The target is a bacterial protein of the DUF488 family, or possibly one domain of it.

Target sequence: MTDIRIKRIYEDAAESDGYRALVDRLWPRGISKDRAQLDEWAKDLSPSDEMRKEFGHDEDAWPHFQKAYRQHLTAKACQERMRELLEAAGDGALTLLFAAKNEERNNAIVLKDALEDMKSP

Starting nanobody sequence: ELQLVESGGGLVQAGGSLTVSCAASGFINIGGAMGWSRQAPGKERELVAAISRRGSTYYADTVKGRFTISRDNAKNTLYLQMNSLKPEDTAMYYCAKLNPTDWGILLYWGQGTQVTVSG

Computed backbone of the complex, before any changes:
Amino acid sequence: MTDIRIKRIYEDAAESDGYRALVDRLWPRGISKDRAQLDEWAKDLSPSDEMRKEFGHDEDAWPHFQKAYRQHLTAKACQERMRELLEAAGDGALTLLFAAKNEERNNAIVLKDALEDMKSP
Amino acid sequence: ELQLVESGGGLVQAGGSLTVSCAASGFINIGGAMGWSRQAPGKERELVAAISRRGSTYYADTVKGRFTISRDNAKNTLYLQMNSLKPEDTAMYYCAKLNPTDWGILLYWGQGTQVTVSG
């Protein structure tokens, strides 16, 4: 089973991260590609610009953002890419990288939950 | 949607040198584990060089000391410098993204570039 993790992209890359995927739409400020050490940049699995702006890290908007983003991820193309991520990591770690400071309420958390559901029928 | 594109192959005399390149595009980044695999007619595929996320390298015994793998993250490009080429190096050379925990598993690969060593 894939071990799905989240990690701020500003933290140092580690071998234990396994397959490293950036799941933000915009490239993080101040991060070079050398430092990022990405396996992929999964822009296609990131929230839309509308969802990102609507959320704005507003605590009251969090439940709505979760639902909207989860619905977005049900699209066939997203589902196929999510399966590809799980396959790329295999039985190792899949580390979803994000820039947001709030580690408990962000896009990577929502995507992680969706990927965990995909692992279980 | 996935693309690794090899280039730079060609005909070279024994003892010569050649650099092959691999451009990654789409969602693929070369910052994780990457490698070069080769296959000659009638032979099994062989991983000849690999580079980890941190830059640690692996080389097959048949090419060690002669081949050098490197990458340029800014250009999303992987390289293989091949020196002191021998006729037995003749093969199709494939760029590959490797499974980070088992480099024997190729996750994505290109169509290859032919290297032919005469002499």

Numbering runs sequentially along each chain, rather than by an antibody scheme. The site centres on the target's loop from Q37 to W41, which includes the acidic D39 and E40. Around it lie the target's stretch from A13 to R20 and helical residues such as K33, D34, R81 and A88. The nanobody meets this surface with its three binding loops, CDR1 to CDR3, and a little of its framework.

Every structure and binding outcome here is computed, not measured. Each step alters the running best, initially the starting design, and its changes carry forward only if they improve on it.

## Step 1: N29V and P100L

How do N29V and P100L affect complex formation?

Result: It is predicted to be strongly disfavoured. In the starting binder, N29 makes a backbone hydrogen bond with target D39, while P100 rests against target G18 and Y19. The variant cannot be placed reliably on the target, and either change could be responsible.

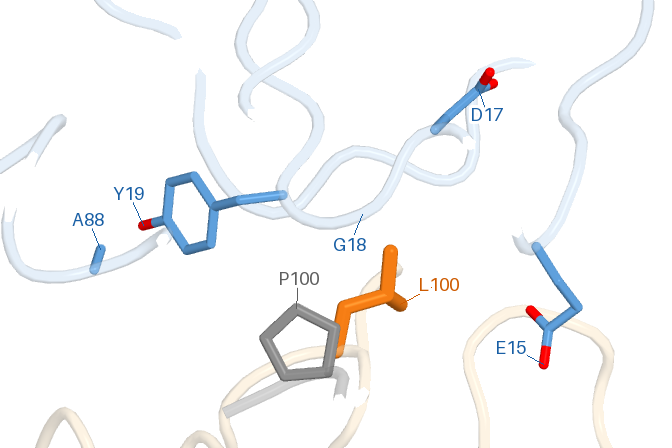
P100L overlaid on the earlier pose, with the old side chain gray, the new one orange, and target E15, D17, G18, Y19 and A88 blue. Each close-up shows one of several predicted models, with close polar atoms joined by dashes; the discussion ignores those that don't recur across predictions.

## Step 2: I30G

True or false: the I30G variant and the running best bind about equally?

Result: False; predicted binding is worse. I30 in CDR1 only grazes target L38, yet with glycine there is no dependable binding position. Isoleucine may help hold the loop in shape.

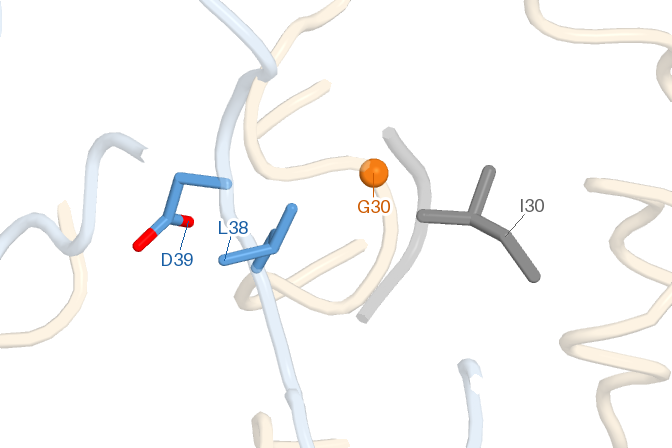
I30G overlaid on the earlier pose, beside target L38 and D39.

## Step 3: R54G

Would R54G be a setback for this binder?

Result: No, predicted binding improves, and R54G joins the running best. R54 in CDR2 hydrogen bonds to the backbone of target A13 and lies against target E15, whereas glycine just brushes E15. These lost contacts do not explain the gain.

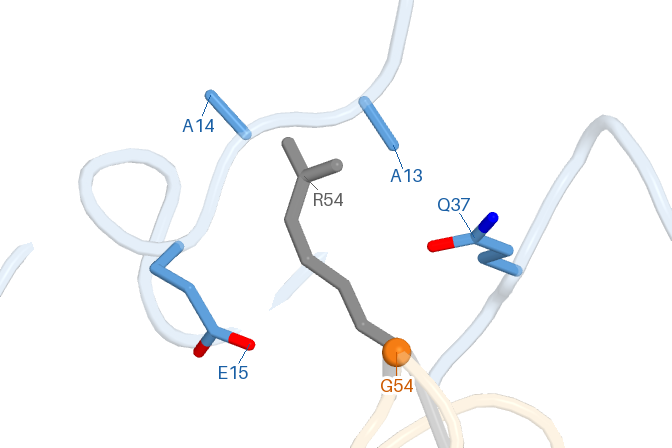
R54G with target A13, A14, E15 and Q37.

## Step 4: P100N

Should P100N be a priority when choosing binders to make?

Result: Not as a single change; predicted binding falls sharply. The binder's proline sits against target G18 and Y19, and the asparagine variant yields no convincing complex. Proline's ring offers both a nonpolar surface and a constrained backbone, either of which may matter in this version of CDR3.

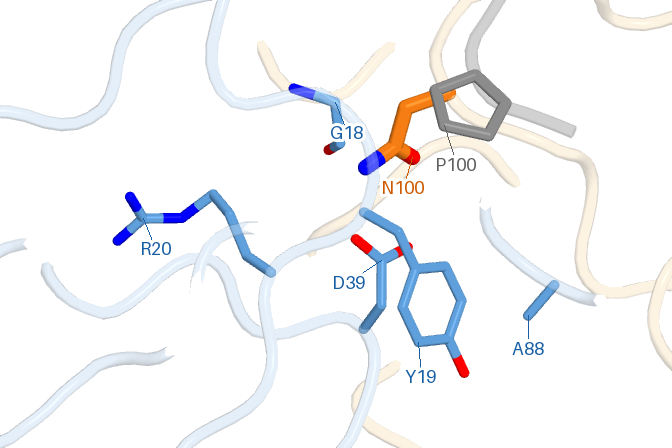
P100N overlaid on the earlier pose, near target G18, Y19, R20, D39 and A88.

## Step 5: F27D

What does F27D do to binding?

Result: It greatly weakens predicted binding. F27 in CDR1 lies against target E40 and R81. Aspartate keeps the backbone hydrogen bond with target W41 and gains a salt bridge to R81, but brings negative charge close to target E40 and D44. Elsewhere, binder G32 loses its bond with target L38, and binder N73 loses contact with target K33. Repulsion and the missing aromatic ring probably outweigh the salt bridge.

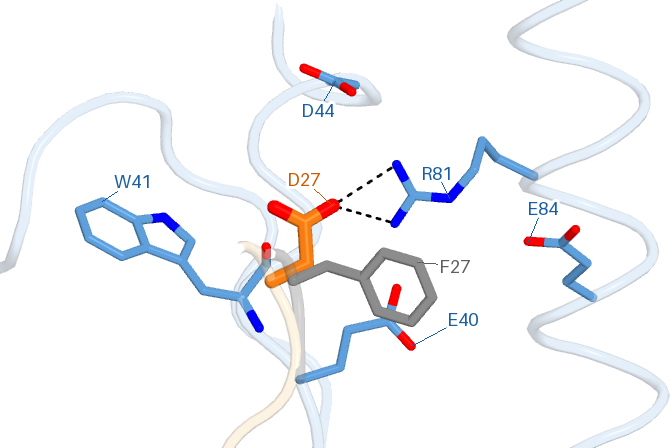
F27D among target E40, W41, D44, R81 and E84.

## Step 6: G32L, S52N and G104Y

What happens to complex formation with G32L, S52N and G104Y?

Result: It is predicted to be heavily disfavoured. Binder G32 pairs backbone to backbone with target L38, while binder S52 skims target E15 and binder G104 has no lasting contact. The variant has no reliable placement. Crowding at position 32 is plausible, though this step cannot separate the changes.

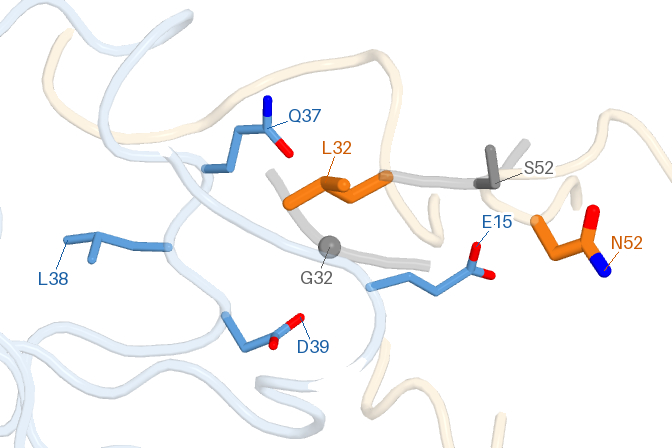
G32L and S52N with target E15, Q37, L38 and D39.

## Step 7: G31T, A33R and Y108K

True or false: a variant with G31T, A33R and Y108K binds about as well as the running best?

Result: False; it is predicted to bind far worse. Binder G31 hydrogen bonds to the backbone of target L38. Binder A33 lightly touches target D39, as binder Y108 does target Y19, E40 and E84. Although these changes put positive charges near acidic residues, no credible complex emerges, and the cause remains open.

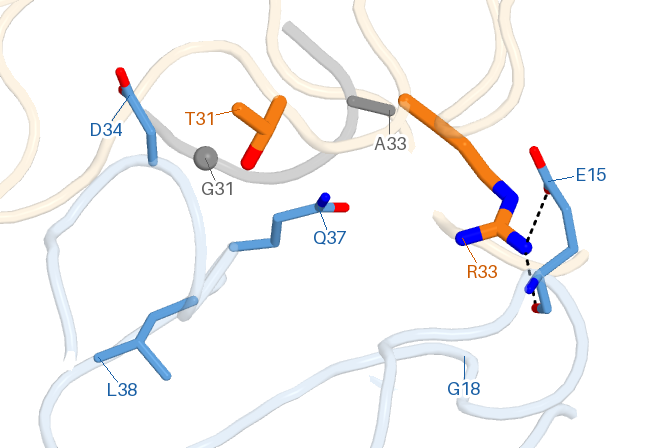
G31T and A33R with target E15, G18, D34, Q37 and L38.

## Step 8: I30F, G54R and S56N

Would I30F, G54R and S56N move the binder backward?

Result: No, predicted binding roughly stands still, and the running best stays. The nanobody is modelled in a different pose, where none of the new side chains keeps hold of the target. That shift makes this a poor test of restoring arginine in the earlier arrangement.

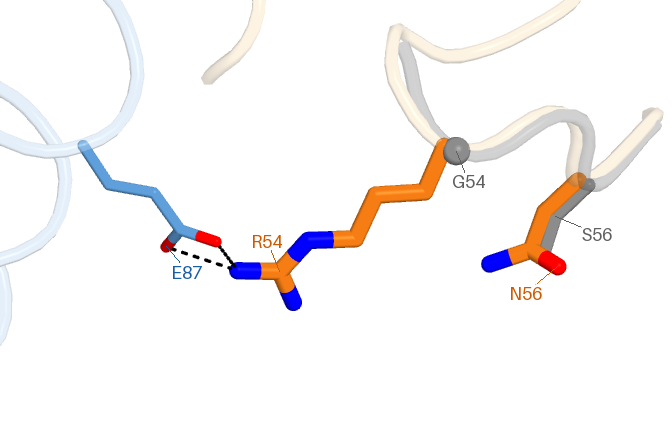
G54R and S56N with target E87, the old binder overlaid on the new pose.

## Step 9: N29F

Does N29F deserve priority among binders to make?

Result: No; expected binding falls. Binder N29 leans on target L38 and bonds to the backbone of target D39, while phenylalanine retains only a glancing contact with D39. The large ring may prevent the backbones from lining up.

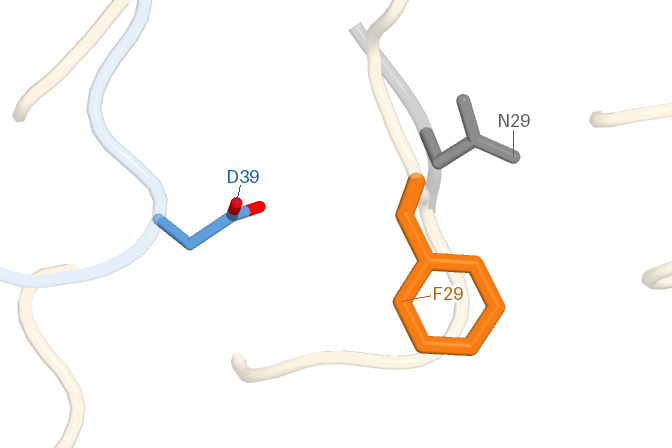
N29F with target D39, the old binder overlaid on the new pose.

## Step 10: G32S, N99Y and P100Q

What do G32S, N99Y and P100Q do to binding?

Result: They weaken predicted binding severely. Beforehand, binder G32 bonds with target L38, binder N99 grazes target A88 and A89, and binder P100 meets target G18 and Y19. Afterward, no trustworthy pose remains. Both CDR1 and CDR3 are altered, so neither can be singled out.

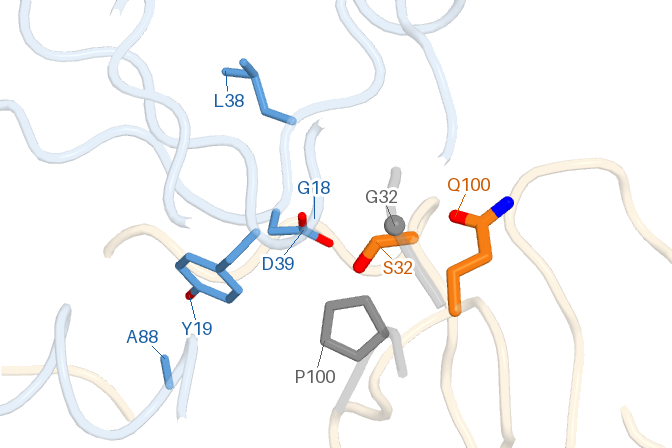
P100Q and G32S with target G18, Y19, L38, D39 and A88.

## Step 11: P100N and L107I

How does complex formation respond to P100N with L107I?

Result: It is predicted to be favoured, and both changes join R54G in the running best. Binder N100 trades proline's packing for a hydrogen bond to the backbone of target G18. Binder I107 sits against target Y19 and A88, just as leucine does, while binder G32 loses its bond with target L38.

This variant differs from that of step 4 only by L107I, so isoleucine is what makes N100 workable here. Its side chain branches nearer the backbone and may settle CDR3 differently, though its contacts do not reveal how. L107I is untested with P100 in place.

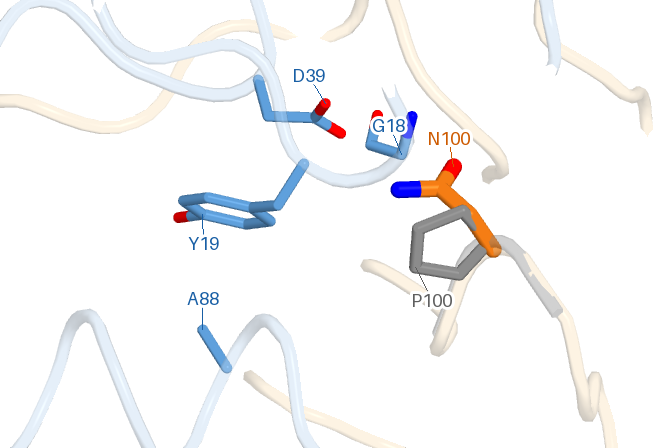
P100N with target G18, Y19, D39 and A88.

## Step 12: S52N, T101S and I107L

True or false: S52N, T101S and I107L together leave binding about equal?

Result: False; modelled binding is far worse. The pose shifts, taking binder residue 107 from target Y19 and A88 to faint contacts around target K33 and L38 to W41. Binder S101 skims the area around target E40, and binder N52 has no stable contact. This fits the idea that N100 needs I107, although the other changes may contribute.

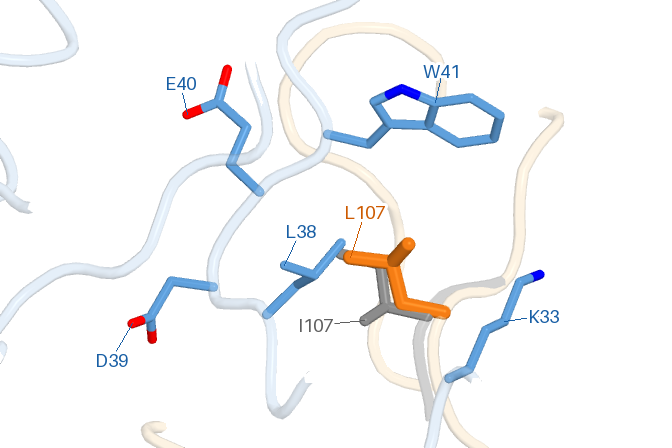
I107L with target K33 and L38 to W41, the old binder overlaid on the new pose.

## Step 13: N29S, G31A and R53T

Would N29S, G31A and R53T set the design back?

Result: Yes, predicted binding worsens greatly. In the running best, N29 and G31 bond to the target's backbone at D39 and L38. Binder R53 forms a salt bridge with target D39 and hydrogen bonds to the backbone of target G18 and Q37. With all these residues replaced, no clear binding position is found, and the blame cannot be divided.

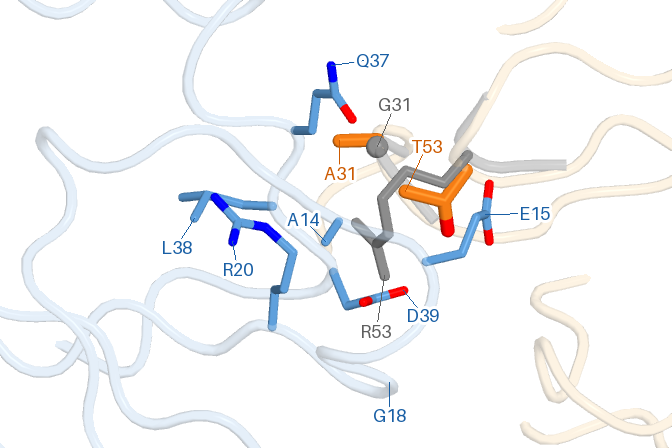
R53T and G31A overlaid on the earlier pose, near target E15, G18, R20, Q37, L38 and D39.

## Step 14: G32A

Is G32A worth prioritizing?

Result: No; computed binding drops steeply. Binder G32 now only brushes target Q37, L38 and D39, yet adding a methyl group leaves no reliable complex. There may be no room for a side chain, or the loop may need backbone angles that glycine adopts most easily.

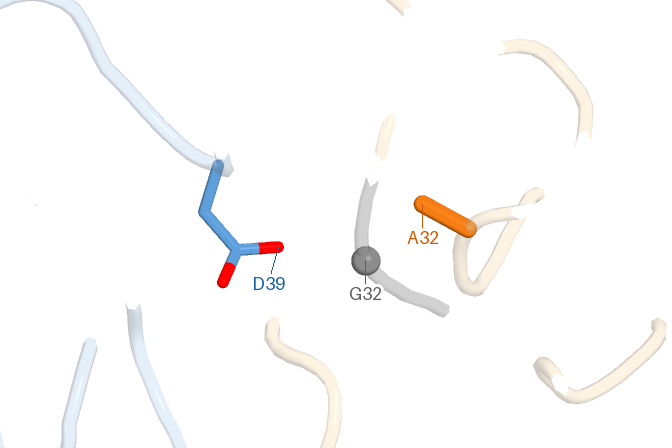
G32A beside target D39.

## Step 15: G31V and R53S

What effect do G31V and R53S have on binding?

Result: Predicted binding is much weaker, and the variant has no settled pose. Valine adds bulk where binder G31 meets the backbone of target L38, and serine cannot reproduce the salt bridge from binder R53 to target D39. Either could account for the loss.

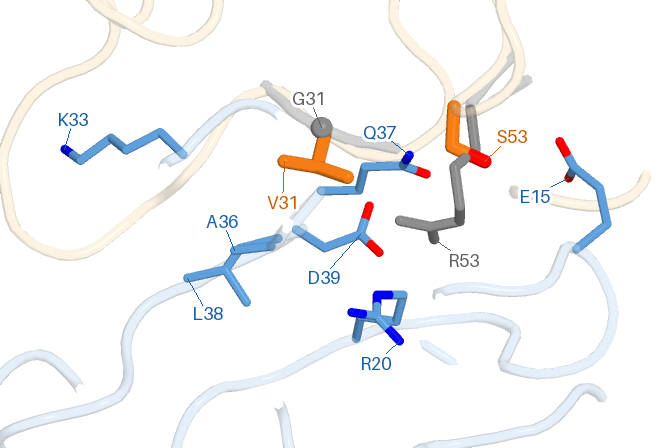
R53S and G31V overlaid on the earlier pose, near target E15, R20, Q37, L38 and D39.

## Step 16: S52I, G54Y and Y108W

What is the outlook for complex formation with S52I, G54Y and Y108W?

Result: It is predicted to be strongly disfavoured. The backbone of binder G54 now hydrogen bonds to target E15. Tyrosine instead bonds to the backbone of target A13 and lies against A13 and Q37. Binder W108 presses on target E84, which Y108 only grazes, and binder I52 skims target E15 as serine does. These reasonable-looking contacts do not explain so large a decline.

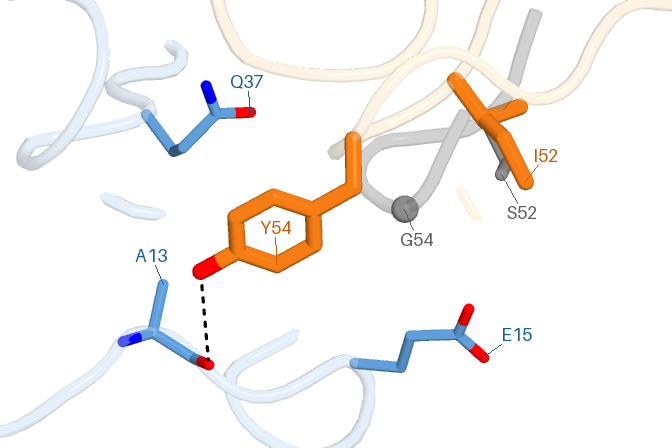
G54Y and S52I with target A13, E15 and Q37.

## Step 17: G32L

True or false: the G32L variant binds about as well as the running best?

Result: False; it is expected to bind far worse. Glycine sits lightly against target Q37, L38 and D39, while leucine gives no dependable placement. As with alanine, a lack of space or a strained backbone is a likely cause.

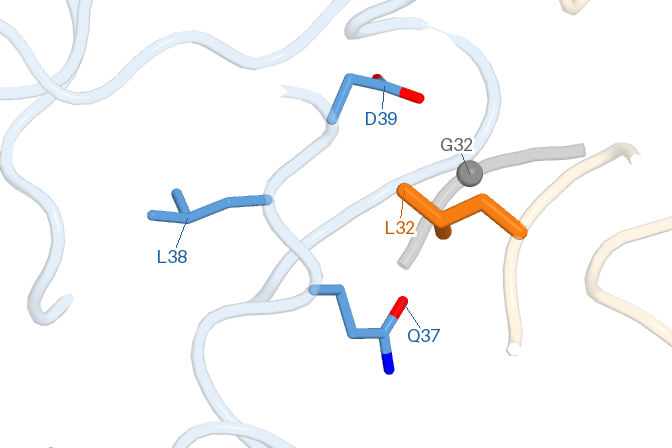
G32L with target Q37, L38 and D39.

## Step 18: R53L, L98A and W103P

Would R53L, L98A and W103P be a move backward?

Result: No, predicted binding moves forward, and all three enter the running best. Binder R53 has a salt bridge and hydrogen bonds, but also sits near the positive charge of target R20. Leucine gives up those bonds and nestles against target A13, A14, E15, R20 and Q37, plausibly relieving repulsion.

Binder G32 regains its bond with target L38, and binder T101 gains one to the backbone of target E15. Binder positions 98 and 103 have no persistent target contact before or after, but could reshape CDR3, so the credit belongs to the set.

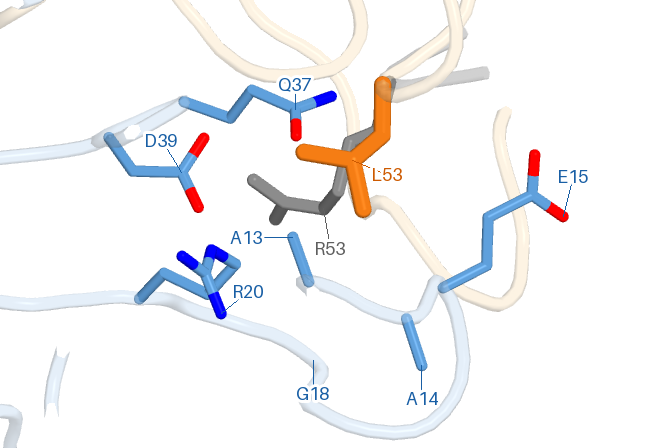
R53L with target A13, A14, E15, G18, R20, Q37 and D39.

## The overall best

The best design carries R53L, R54G, L98A, P100N, W103P and L107I. It is predicted to bind far better than the start, with a confidently modelled interface.

Final sequence: ELQLVESGGGLVQAGGSLTVSCAASGFINIGGAMGWSRQAPGKERELVAAISLGGSTYYADTVKGRFTISRDNAKNTLYLQMNSLKPEDTAMYYCAKANNTDPGILIYWGQGTQVTVSG

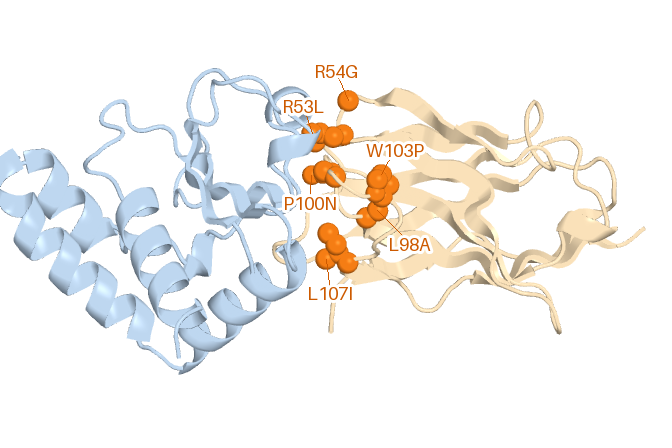
The final complex, with the target pale blue, the binder pale orange and side chains that differ from the start as orange spheres.

## What this target wants

The predictions favour a CDR1 that pairs its backbone with target L38, D39 and W41. On the binder, that means an aromatic F27 against target E40 and R81, a compact N29, a hydrophobic residue at 30, and glycines at 31 and 32. The evidence for G32 is more direct, since G31 is only ever changed alongside other residues. Binder N73 hydrogen bonds to target D34 and binder K97 forms a salt bridge with target D39, though neither is tested by a change.

In CDR2, the predictions favour glycine at 54 and, in company with binder A98 and P103, a nonpolar leucine at 53. In CDR3, they favour a polar N100 bonding to target G18 and D39, provided that I107 lies against target Y19 and A88. Binder T101 and Y108 add contacts with target E15 and Y19, respectively.

The predictions argue against an acidic residue at binder position 27, a bulky ring at 29, glycine at 30, any side chain at 32, and N100 paired with L107.